# Shaping a helical minibinder against a YgiT-type zinc finger

A loop phenylalanine, set with a leucine between two cysteines, was the landmark of this site on the target, a YgiT-type zinc finger domain-containing protein from Eubacteriales. All structures and binding outcomes here were computed, and none was measured in an experiment.

Target sequence: MKIIKCLFCSKPTTLHNINVQKKIKGKVITLTGAPVYYCQPCNETFQAKETQEVFRYISDRGLDEKLILFNYDDMSKKLY

Starting minibinder, 70 residues: NKKELEELLKLLRKYYREYRSGRKNEEIFKEIKEALARITGKEGELYFYYYDNEEIIEAAANILLEFQLQ

In silico complex, binder last:
Amino acid sequence: MKIIKCLFCSKPTTLHNINVQKKIKGKVITLTGAPVYYCQPCNETFQAKETQEVFRYISDRGLDEKLILFNYDDMSKKLY
Amino acid sequence: NKKELEELLKLLRKYYREYRSGRKNEEIFKEIKEALARITGKEGELYFYYYDNEEIIEAAANILLEFQLQ
């Protein structure tokens, strides 16, 4: 079992699914239900690899030109 | 490459410490770009030159998280 540690305090993080926003080409794109690692002591989140890959897919395919709201589960089915 | 990843982590922590204090440190982004270029094998700053500051911080965090998974 692999535990992801906070980059700032090295304490264990927990996995959560939240709404994550990213600015792509000057627009704020929202990805709902996306996995992140949360560090409670620091109150910081880190995007999971899968979240990053979905945002990359959205940008690479130009989907951000048509929509500003995406669902992680829907996008991950197209990517994986 | 572990030494380079440790240096990248120190730079990222320095950035976040200064950000939380409200200080601006434009030099830190150049240092992070250079460290990323060394770690990824992309010479010079041209590959990361077009990244804005937020994208550079995200890239650094992503690489360090990937290192934990190895």
């Amino acid at each position: 079992m692999k535990i992801i540690k906070c980059l700032f305090c090295s304490k264990p993080t927990t996995l959560h699914n939240i709404n994550v926003q990213k600015k792509i080409k000057g627009k704020v794109i929202t990805l709902t239900g996306a996995p992140v690692y949360y560090c409670q002591p620091c109150n910081e989140t880190f995007q999971a690899k899968e979240t990053q890959e979905v945002f990359r897919y959205i940008s690479d395919r130009g989907l951000d030109e048509k929509l500003i709201l995406f669902n992680y589960d829907d996008m991950s089915k197209k990517l994986y | 490459n572990k030494k380079e990843l440790e240096e990248l982590l120190k730079l990222l922590r320095k950035y976040y410490r200064e950000y939380r204090s409200g200080r601006k440190n434009e030099e830190i982004f150049k240092e992070i770009k250079e460290a990323l270029a060394r770690i990824t094998g992309k010479e010079g700053e041209l590959y990361f030159y077009y990244y804005d500051n937020e994208e550079i911080i995200e890239a650094a965090a992503n690489i360090l998280l990937e290192f934990q998974l190895q």

From the binder's first helix, Leu9 lay against target Leu7, while Leu12, Arg13 and Tyr16 gathered around target Phe8. Its third helix ran past target Lys22, Gln52, Phe46 and Lys49 and reached Ile4. Each variant was made from, and compared with, the working design, meaning the best one so far.

## 1. Arg20Met

On this prediction, Arg20Met made no appreciable difference to binding. In the first helix, the arginine had hydrogen-bonded to the backbone of target Cys42 and formed a salt bridge with Glu44. Methionine found no lasting partner, while binder Leu69 picked up target Lys49. The arginine's links therefore looked dispensable, but the starting design stayed.

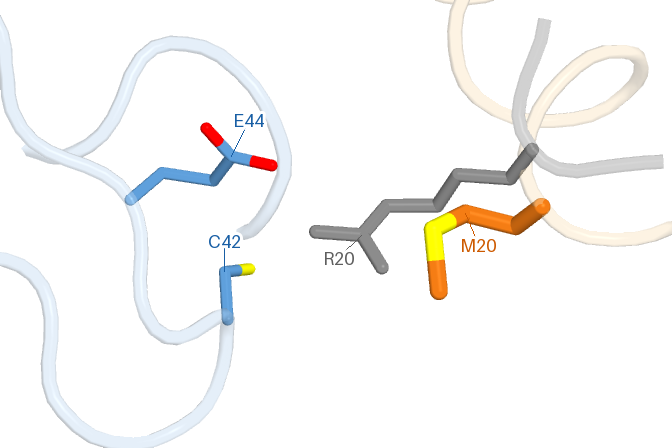
Arg20Met, with the old side chain in gray, the new one in orange, and target Cys42 and Glu44 in blue. The close-ups each come from a single predicted structure, whose polar contacts are dashed; the description keeps to bonds found in a majority of the models.

## 2. Glu66Gln

The Glu66Gln variant was modelled as about as good a binder as the working design. This third-helix position traded a salt bridge with target Lys49 for packing and a hydrogen bond with Gln52, and binder Leu65 exchanged target Leu7 for Tyr37. The trades may have cancelled out, and the mutation was not kept.

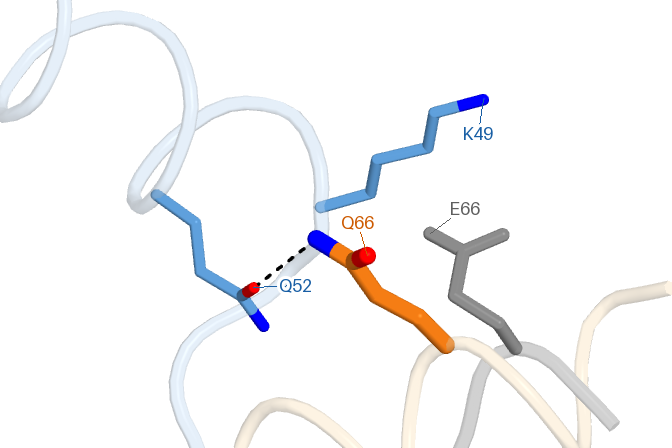
Glu66Gln beside target Lys49 and Gln52.

## 3. Arg20His and Glu58Tyr

Arg20His with Glu58Tyr gave a predicted loss of affinity. The old side chains had formed salt bridges with target Glu44 and Lys22, respectively. The variant could not be placed reliably on the target, so there were no new contacts to explain the loss, and the pair was dropped.

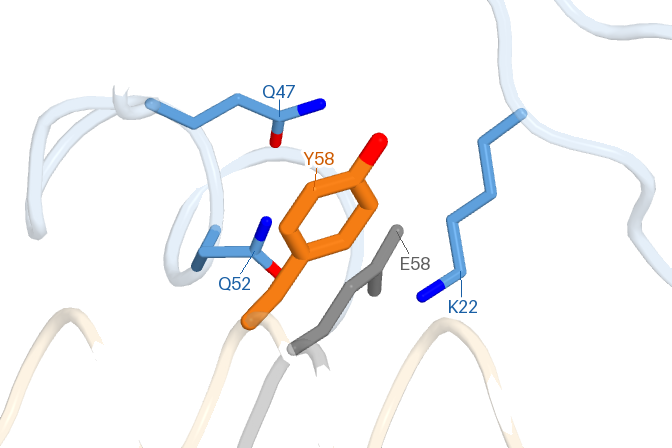
Glu58Tyr with target Lys22, Gln47 and Gln52.

## 4. Glu6Lys and Glu66Pro

Once Glu6Lys and Glu66Pro were introduced, predicted binding became far weaker. Binder Glu6 had made no steady contact, whereas Glu66 had paired with target Lys49. No dependable arrangement emerged, and neither mutation was kept. Proline lacks the amide hydrogen that a helix relies on, so a distorted third helix seemed a plausible cause, though it was not tested alone.

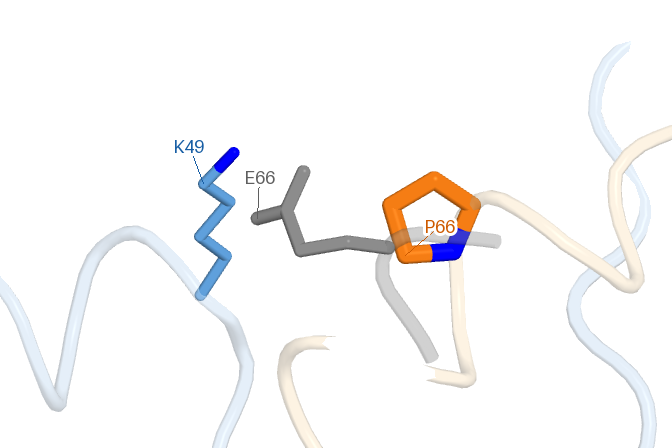
Glu66Pro next to target Lys49.

## 5. Gln70Asp

Relative to the working design, Gln70Asp was predicted to bind worse. The binder's terminal glutamine had hydrogen-bonded to target Lys2 through its backbone, which aspartate could in principle also do. The variant's position on the target was uncertain, leaving the loss unexplained, and glutamine stayed.

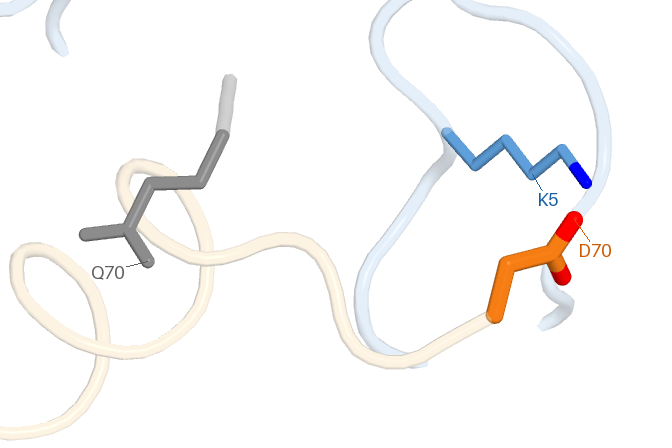
Gln70Asp, laid onto the earlier design's pose, near target Lys5.

## 6. Leu65Ile

In the computed complex, the Leu65Ile variant seemed to bind far more strongly than the working design. Leucine had packed from the third helix against target Leu7 and Phe46, and isoleucine held these while adding Tyr37. Elsewhere, binder Leu69 gained target Lys49, and binder Arg20 lost its bond to the target's Cys42 backbone.

The two side chains are isomers, so the gain probably came from shape: branching nearer the backbone appeared to suit this hydrophobic patch. This became the working design.

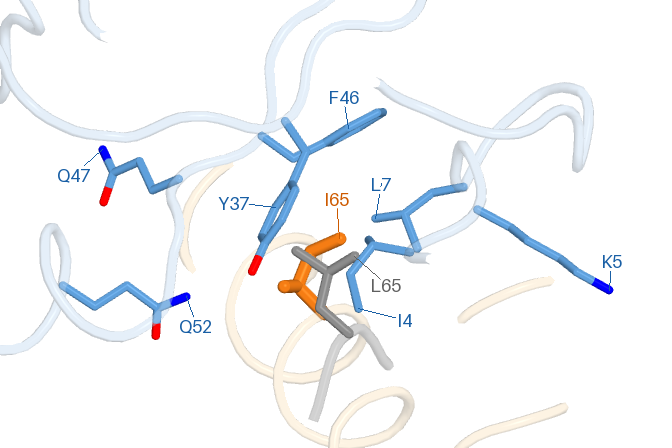
Leu65Ile among target residues including Leu7, Tyr37 and Phe46.

## 7. Tyr16Asn and Asn62Asp

As predicted here, Tyr16Asn with Asn62Asp weakened binding. In the working design, binder Tyr16 covered target Phe8, Cys42 and Glu44, but the shorter asparagine reached only Phe8. Binder position 62 still rested on target Gln52, and binder Arg20 regained its links to Cys42 and Glu44. Either the lost coverage or the new charge could have been responsible, and the pair was discarded.

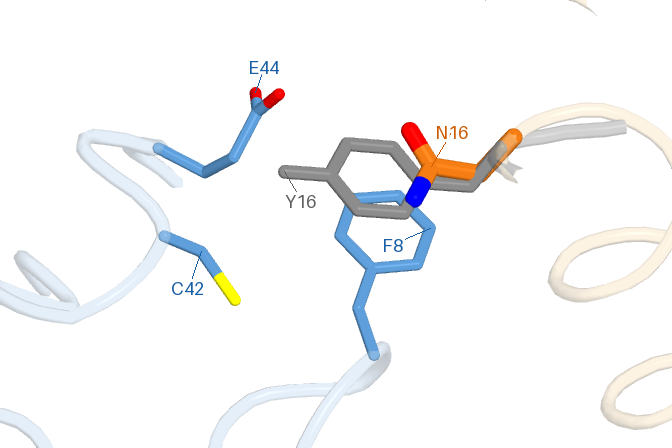
Tyr16Asn facing target Phe8, Cys42 and Glu44.

## 8. Glu58Trp and Ile65His

The variant with Glu58Trp and Ile65His was a far worse predicted binder than the working design. Tryptophan abandoned target Lys22 for Phe46, Gln47 and Gln52, while histidine kept Leu7 and Phe46 but swapped Tyr37 for Ile4. The binder shifted, parting its Leu12, Arg13 and Asp52 from target Phe8, Ser10 and Lys23, respectively. A bulky indole, a polar ring in the hydrophobic patch, or both may have displaced it. Neither was retained.

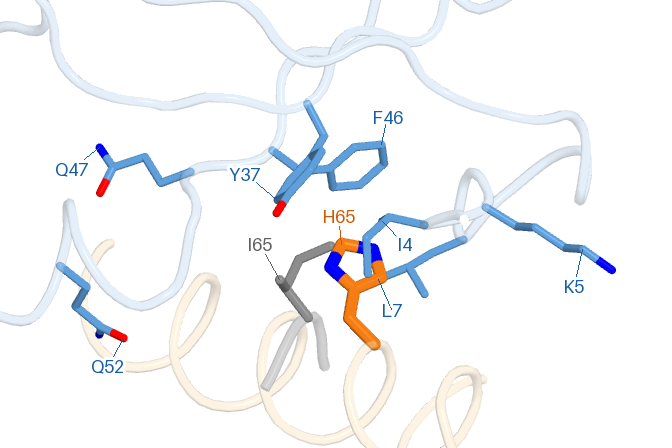
Ile65His amid target residues including Ile4, Leu7, Tyr37 and Phe46.

## 9. Asn62Val and Leu69His

Asn62Val plus Leu69His led to a large drop in predicted affinity. Valine kept target Gln52 and added Lys49. Histidine stayed on target Ile4, left Lys49, and hydrogen-bonded to Tyr37 and, through its backbone, Lys2. Farther off, binder Leu12 lost target Phe8 and binder Asp52 lost target Lys23. The new hydrogen bonds apparently did not compensate, and the variant was set aside.

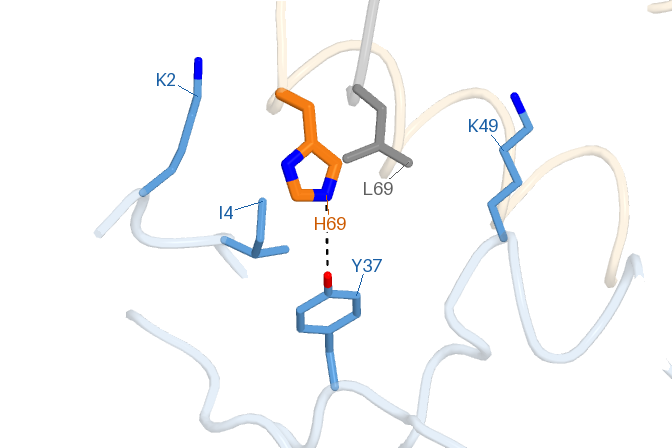
Leu69His with target Lys2, Ile4, Tyr37 and Lys49.

## 10. Glu58Leu and Leu69Met

With Glu58Leu and Leu69Met in place, modelled binding became neither tighter nor weaker. Leucine gave up the salt bridge but still lay against target Lys22, as well as Gln47. Methionine held target Lys49 and let go of Ile4, while the backbone of binder Asn62 bonded to target Gln52. These nonpolar replacements seemed tolerated, but were not carried forward.

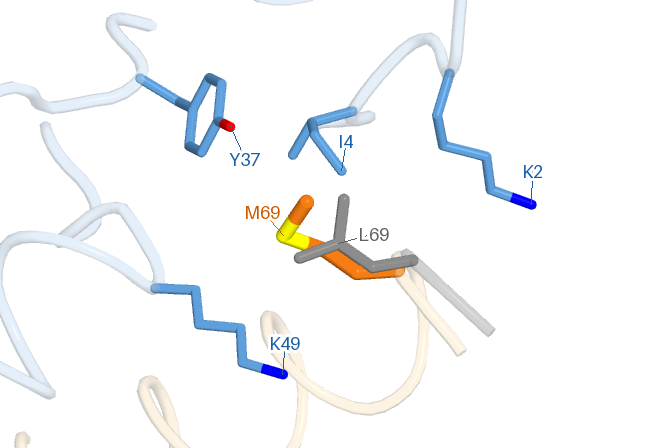
Leu69Met near target Lys2, Ile4, Tyr37 and Lys49.

## 11. Glu55Leu and Ile65Thr

Compared with the working design, Glu55Leu with Ile65Thr was expected to bind far worse. Binder Glu55 had only grazed target Lys23, whereas Ile65 had sat on target Leu7, Tyr37 and Phe46. Threonine keeps the branch but is smaller and more polar, which made it the likelier culprit, although no trustworthy complex emerged to support that. The pair was rejected.

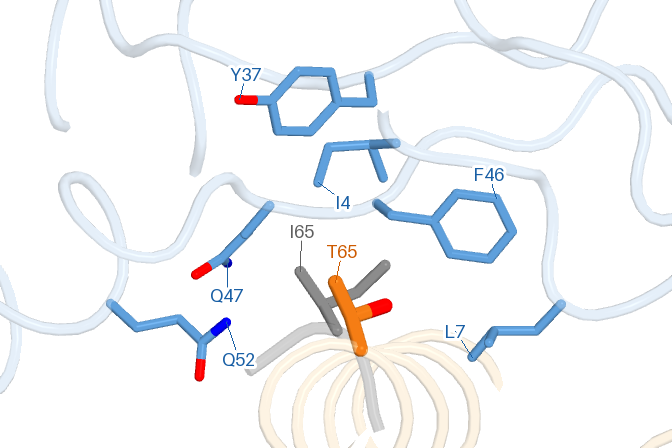
Ile65Thr with target residues including Leu7, Tyr37 and Phe46.

## 12. Tyr16Arg and Glu66Asn

The variant carrying Tyr16Arg and Glu66Asn appeared, by prediction, to bind more strongly than the working design. Arginine preserved the tyrosine's packing against target Phe8, Cys42 and Glu44, and added a hydrogen bond to the Cys42 backbone and a salt bridge with Glu44. Its long stem and charged tip plausibly suited an aromatic ring beside an acid.

Binder Glu66 had by then merely leaned on target Gln52; asparagine hydrogen-bonded to it and packed against Lys49. The credit could not be divided, and both mutations entered the working design.

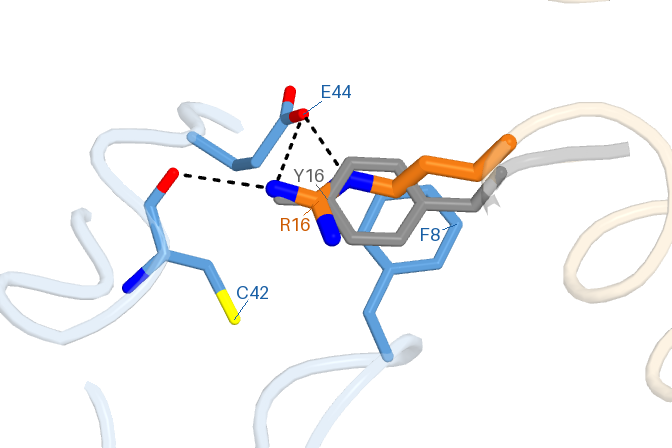
Tyr16Arg beside target Phe8, Cys42 and Glu44.

## 13. Ile65Ala and Gln70Leu

By this calculation, Ile65Ala with Gln70Leu made binding far weaker. Alanine reached target Phe46 but no longer Leu7 or Tyr37, and the terminal leucine lost a faint contact with Lys2. The binder moved, its Arg13 leaving target Ser10 and its Arg20 replacing Arg16 at target Cys42. An underfilled hydrophobic patch was the natural reading, and the working design stood.

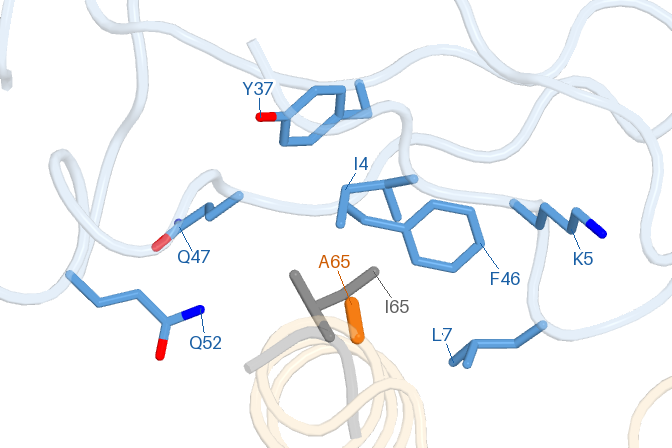
Ile65Ala opposite target residues including Leu7, Tyr37 and Phe46.

## 14. Glu58Gln and Ile63Val

The Glu58Gln and Ile63Val variant was computed to be about as good a binder as the working design. Glutamine left target Lys22 for Gln47, binder position 63 had no steady partner either way, and binder Arg16 stopped packing against target Cys42. The Lys22 salt bridge again looked optional. Neither mutation was adopted.

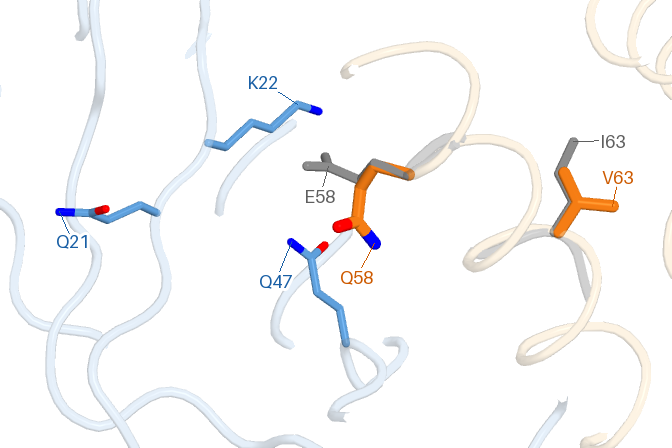
Glu58Gln and Ile63Val with target Gln21, Lys22 and Gln47.

## 15. Leu12Tyr and Ala61Ser

Leu12Tyr with Ala61Ser brought a loss in predicted affinity. Tyrosine touched target Leu7 as well as Phe8, while serine, like alanine, only brushed Leu7. Binder Arg17 gained a bond to the target's Phe8 backbone and binder Arg20 paired with Glu44, but binder Arg16 lost Cys42 and its packing against Glu44. The larger ring may have disturbed its neighbour on the helix, and the pair was dropped.

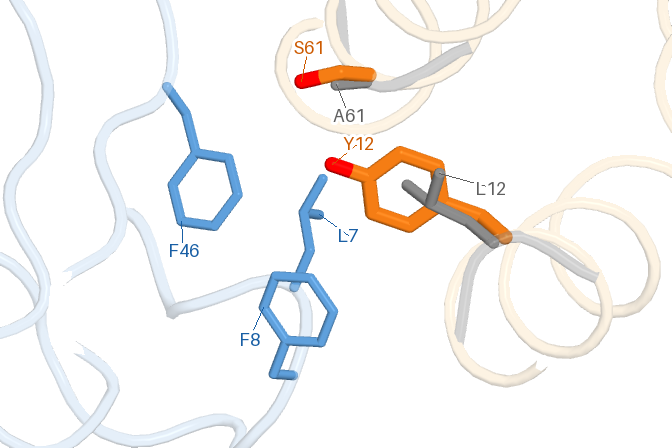
Leu12Tyr and Ala61Ser near target Leu7, Phe8 and Phe46.

## 16. Arg13Phe and Arg16Met

After Arg13Phe and Arg16Met went in, the design became a far weaker binder in the prediction. The replacements still lay against target Phe8, but the hydrogen bonds to Ser10 and the Leu7 and Cys42 backbones were gone, as was the bridge from position 16 to Glu44. New links from binder Arg20 to target Glu44 and binder Glu58 to target Gln47 did not rescue it. Packing alone seemed insufficient around this loop, so the arginines stayed.

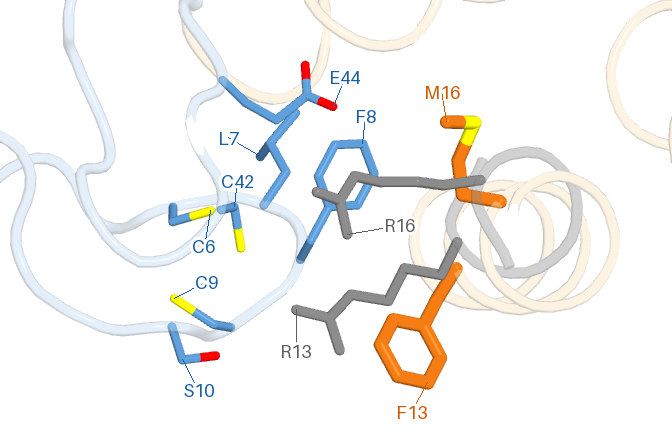
Arg13Phe and Arg16Met with target residues including Leu7, Phe8, Ser10, Cys42 and Glu44.

## 17. Leu46Pro and Ala61Arg

Against the working design, Leu46Pro with Ala61Arg was expected to bind about the same. Binder position 46, in a loop, made no lasting contact before or after. Where alanine had skimmed target Leu7, arginine packed against Leu7 and Phe46, paired with Glu44 and bonded to the Thr45 backbone, while binder Arg16 lost its packing against target Cys42. The richer contacts did not explain the level outcome, and the variant was not kept.

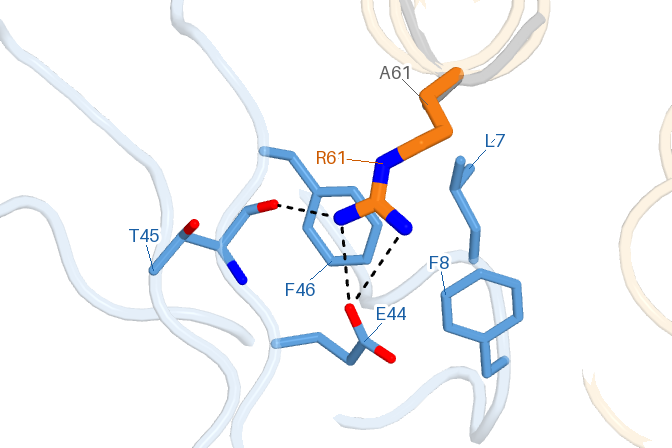
Ala61Arg among target Leu7, Phe8, Glu44, Thr45 and Phe46.

## 18. Asp52Ser and Glu58Gln

As modelled, the Asp52Ser and Glu58Gln variant seemed to bind about as strongly as the working design. Serine, in a binder loop, lost the salt bridge to target Lys23, and glutamine again moved from Lys22 to Gln47. These charge pairs apparently contributed little, perhaps because water competed for them. The working design was unchanged.

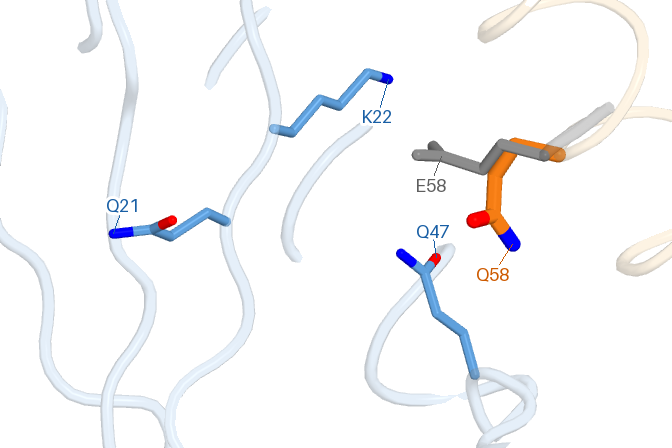
Glu58Gln beside target Gln21, Lys22 and Gln47.

## What this target wants from a binder

The best design carried Leu65Ile, Tyr16Arg and Glu66Asn. It was predicted to bind far better than the start, with a well-defined interface.

Final sequence: NKKELEELLKLLRKYRREYRSGRKNEEIFKEIKEALARITGKEGELYFYYYDNEEIIEAAANILINFQLQ

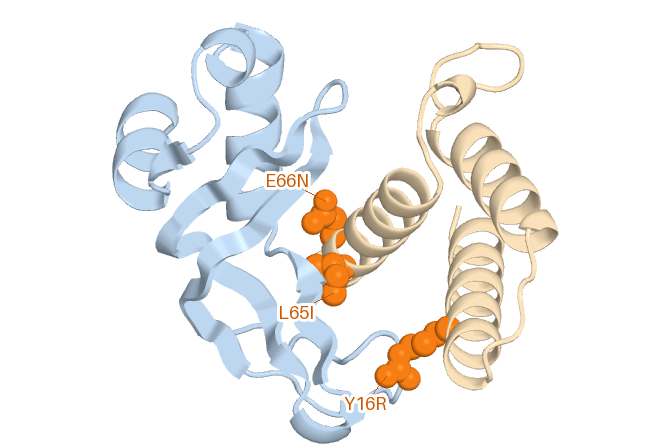
The whole final complex, with the target in pale blue, the binder in pale orange and the side chains that differ from the start as orange spheres.

The predictions most clearly favored isoleucine at binder position 65, against target Leu7, Tyr37 and Phe46. Leucine did much less well, and every variant with histidine, threonine or alanine there fared far worse, though each carried a second mutation. Binder leucines 9, 12, 64 and 69 completed the nonpolar face over target Leu7, Phe8 and Ile4, and binder Gln68 held the backbone of target Lys5.

Around target Phe8, the predictions favored arginines at binder positions 13 and 16, which packed against the ring while bonding to target backbone, Ser10 and Glu44. A neutral amide at binder position 66 suited target Gln52, although its separate benefit was not shown. The salt bridges from binder positions 20, 52 and 58 looked replaceable.

The predictions argued against aspartate at binder position 70 and, from paired mutations only, against proline in the third helix, tyrosine at 12 and histidine at 69. Overall, they favored a closely fitted hydrophobic patch with arginines around the Phe8 loop over simply adding contacts.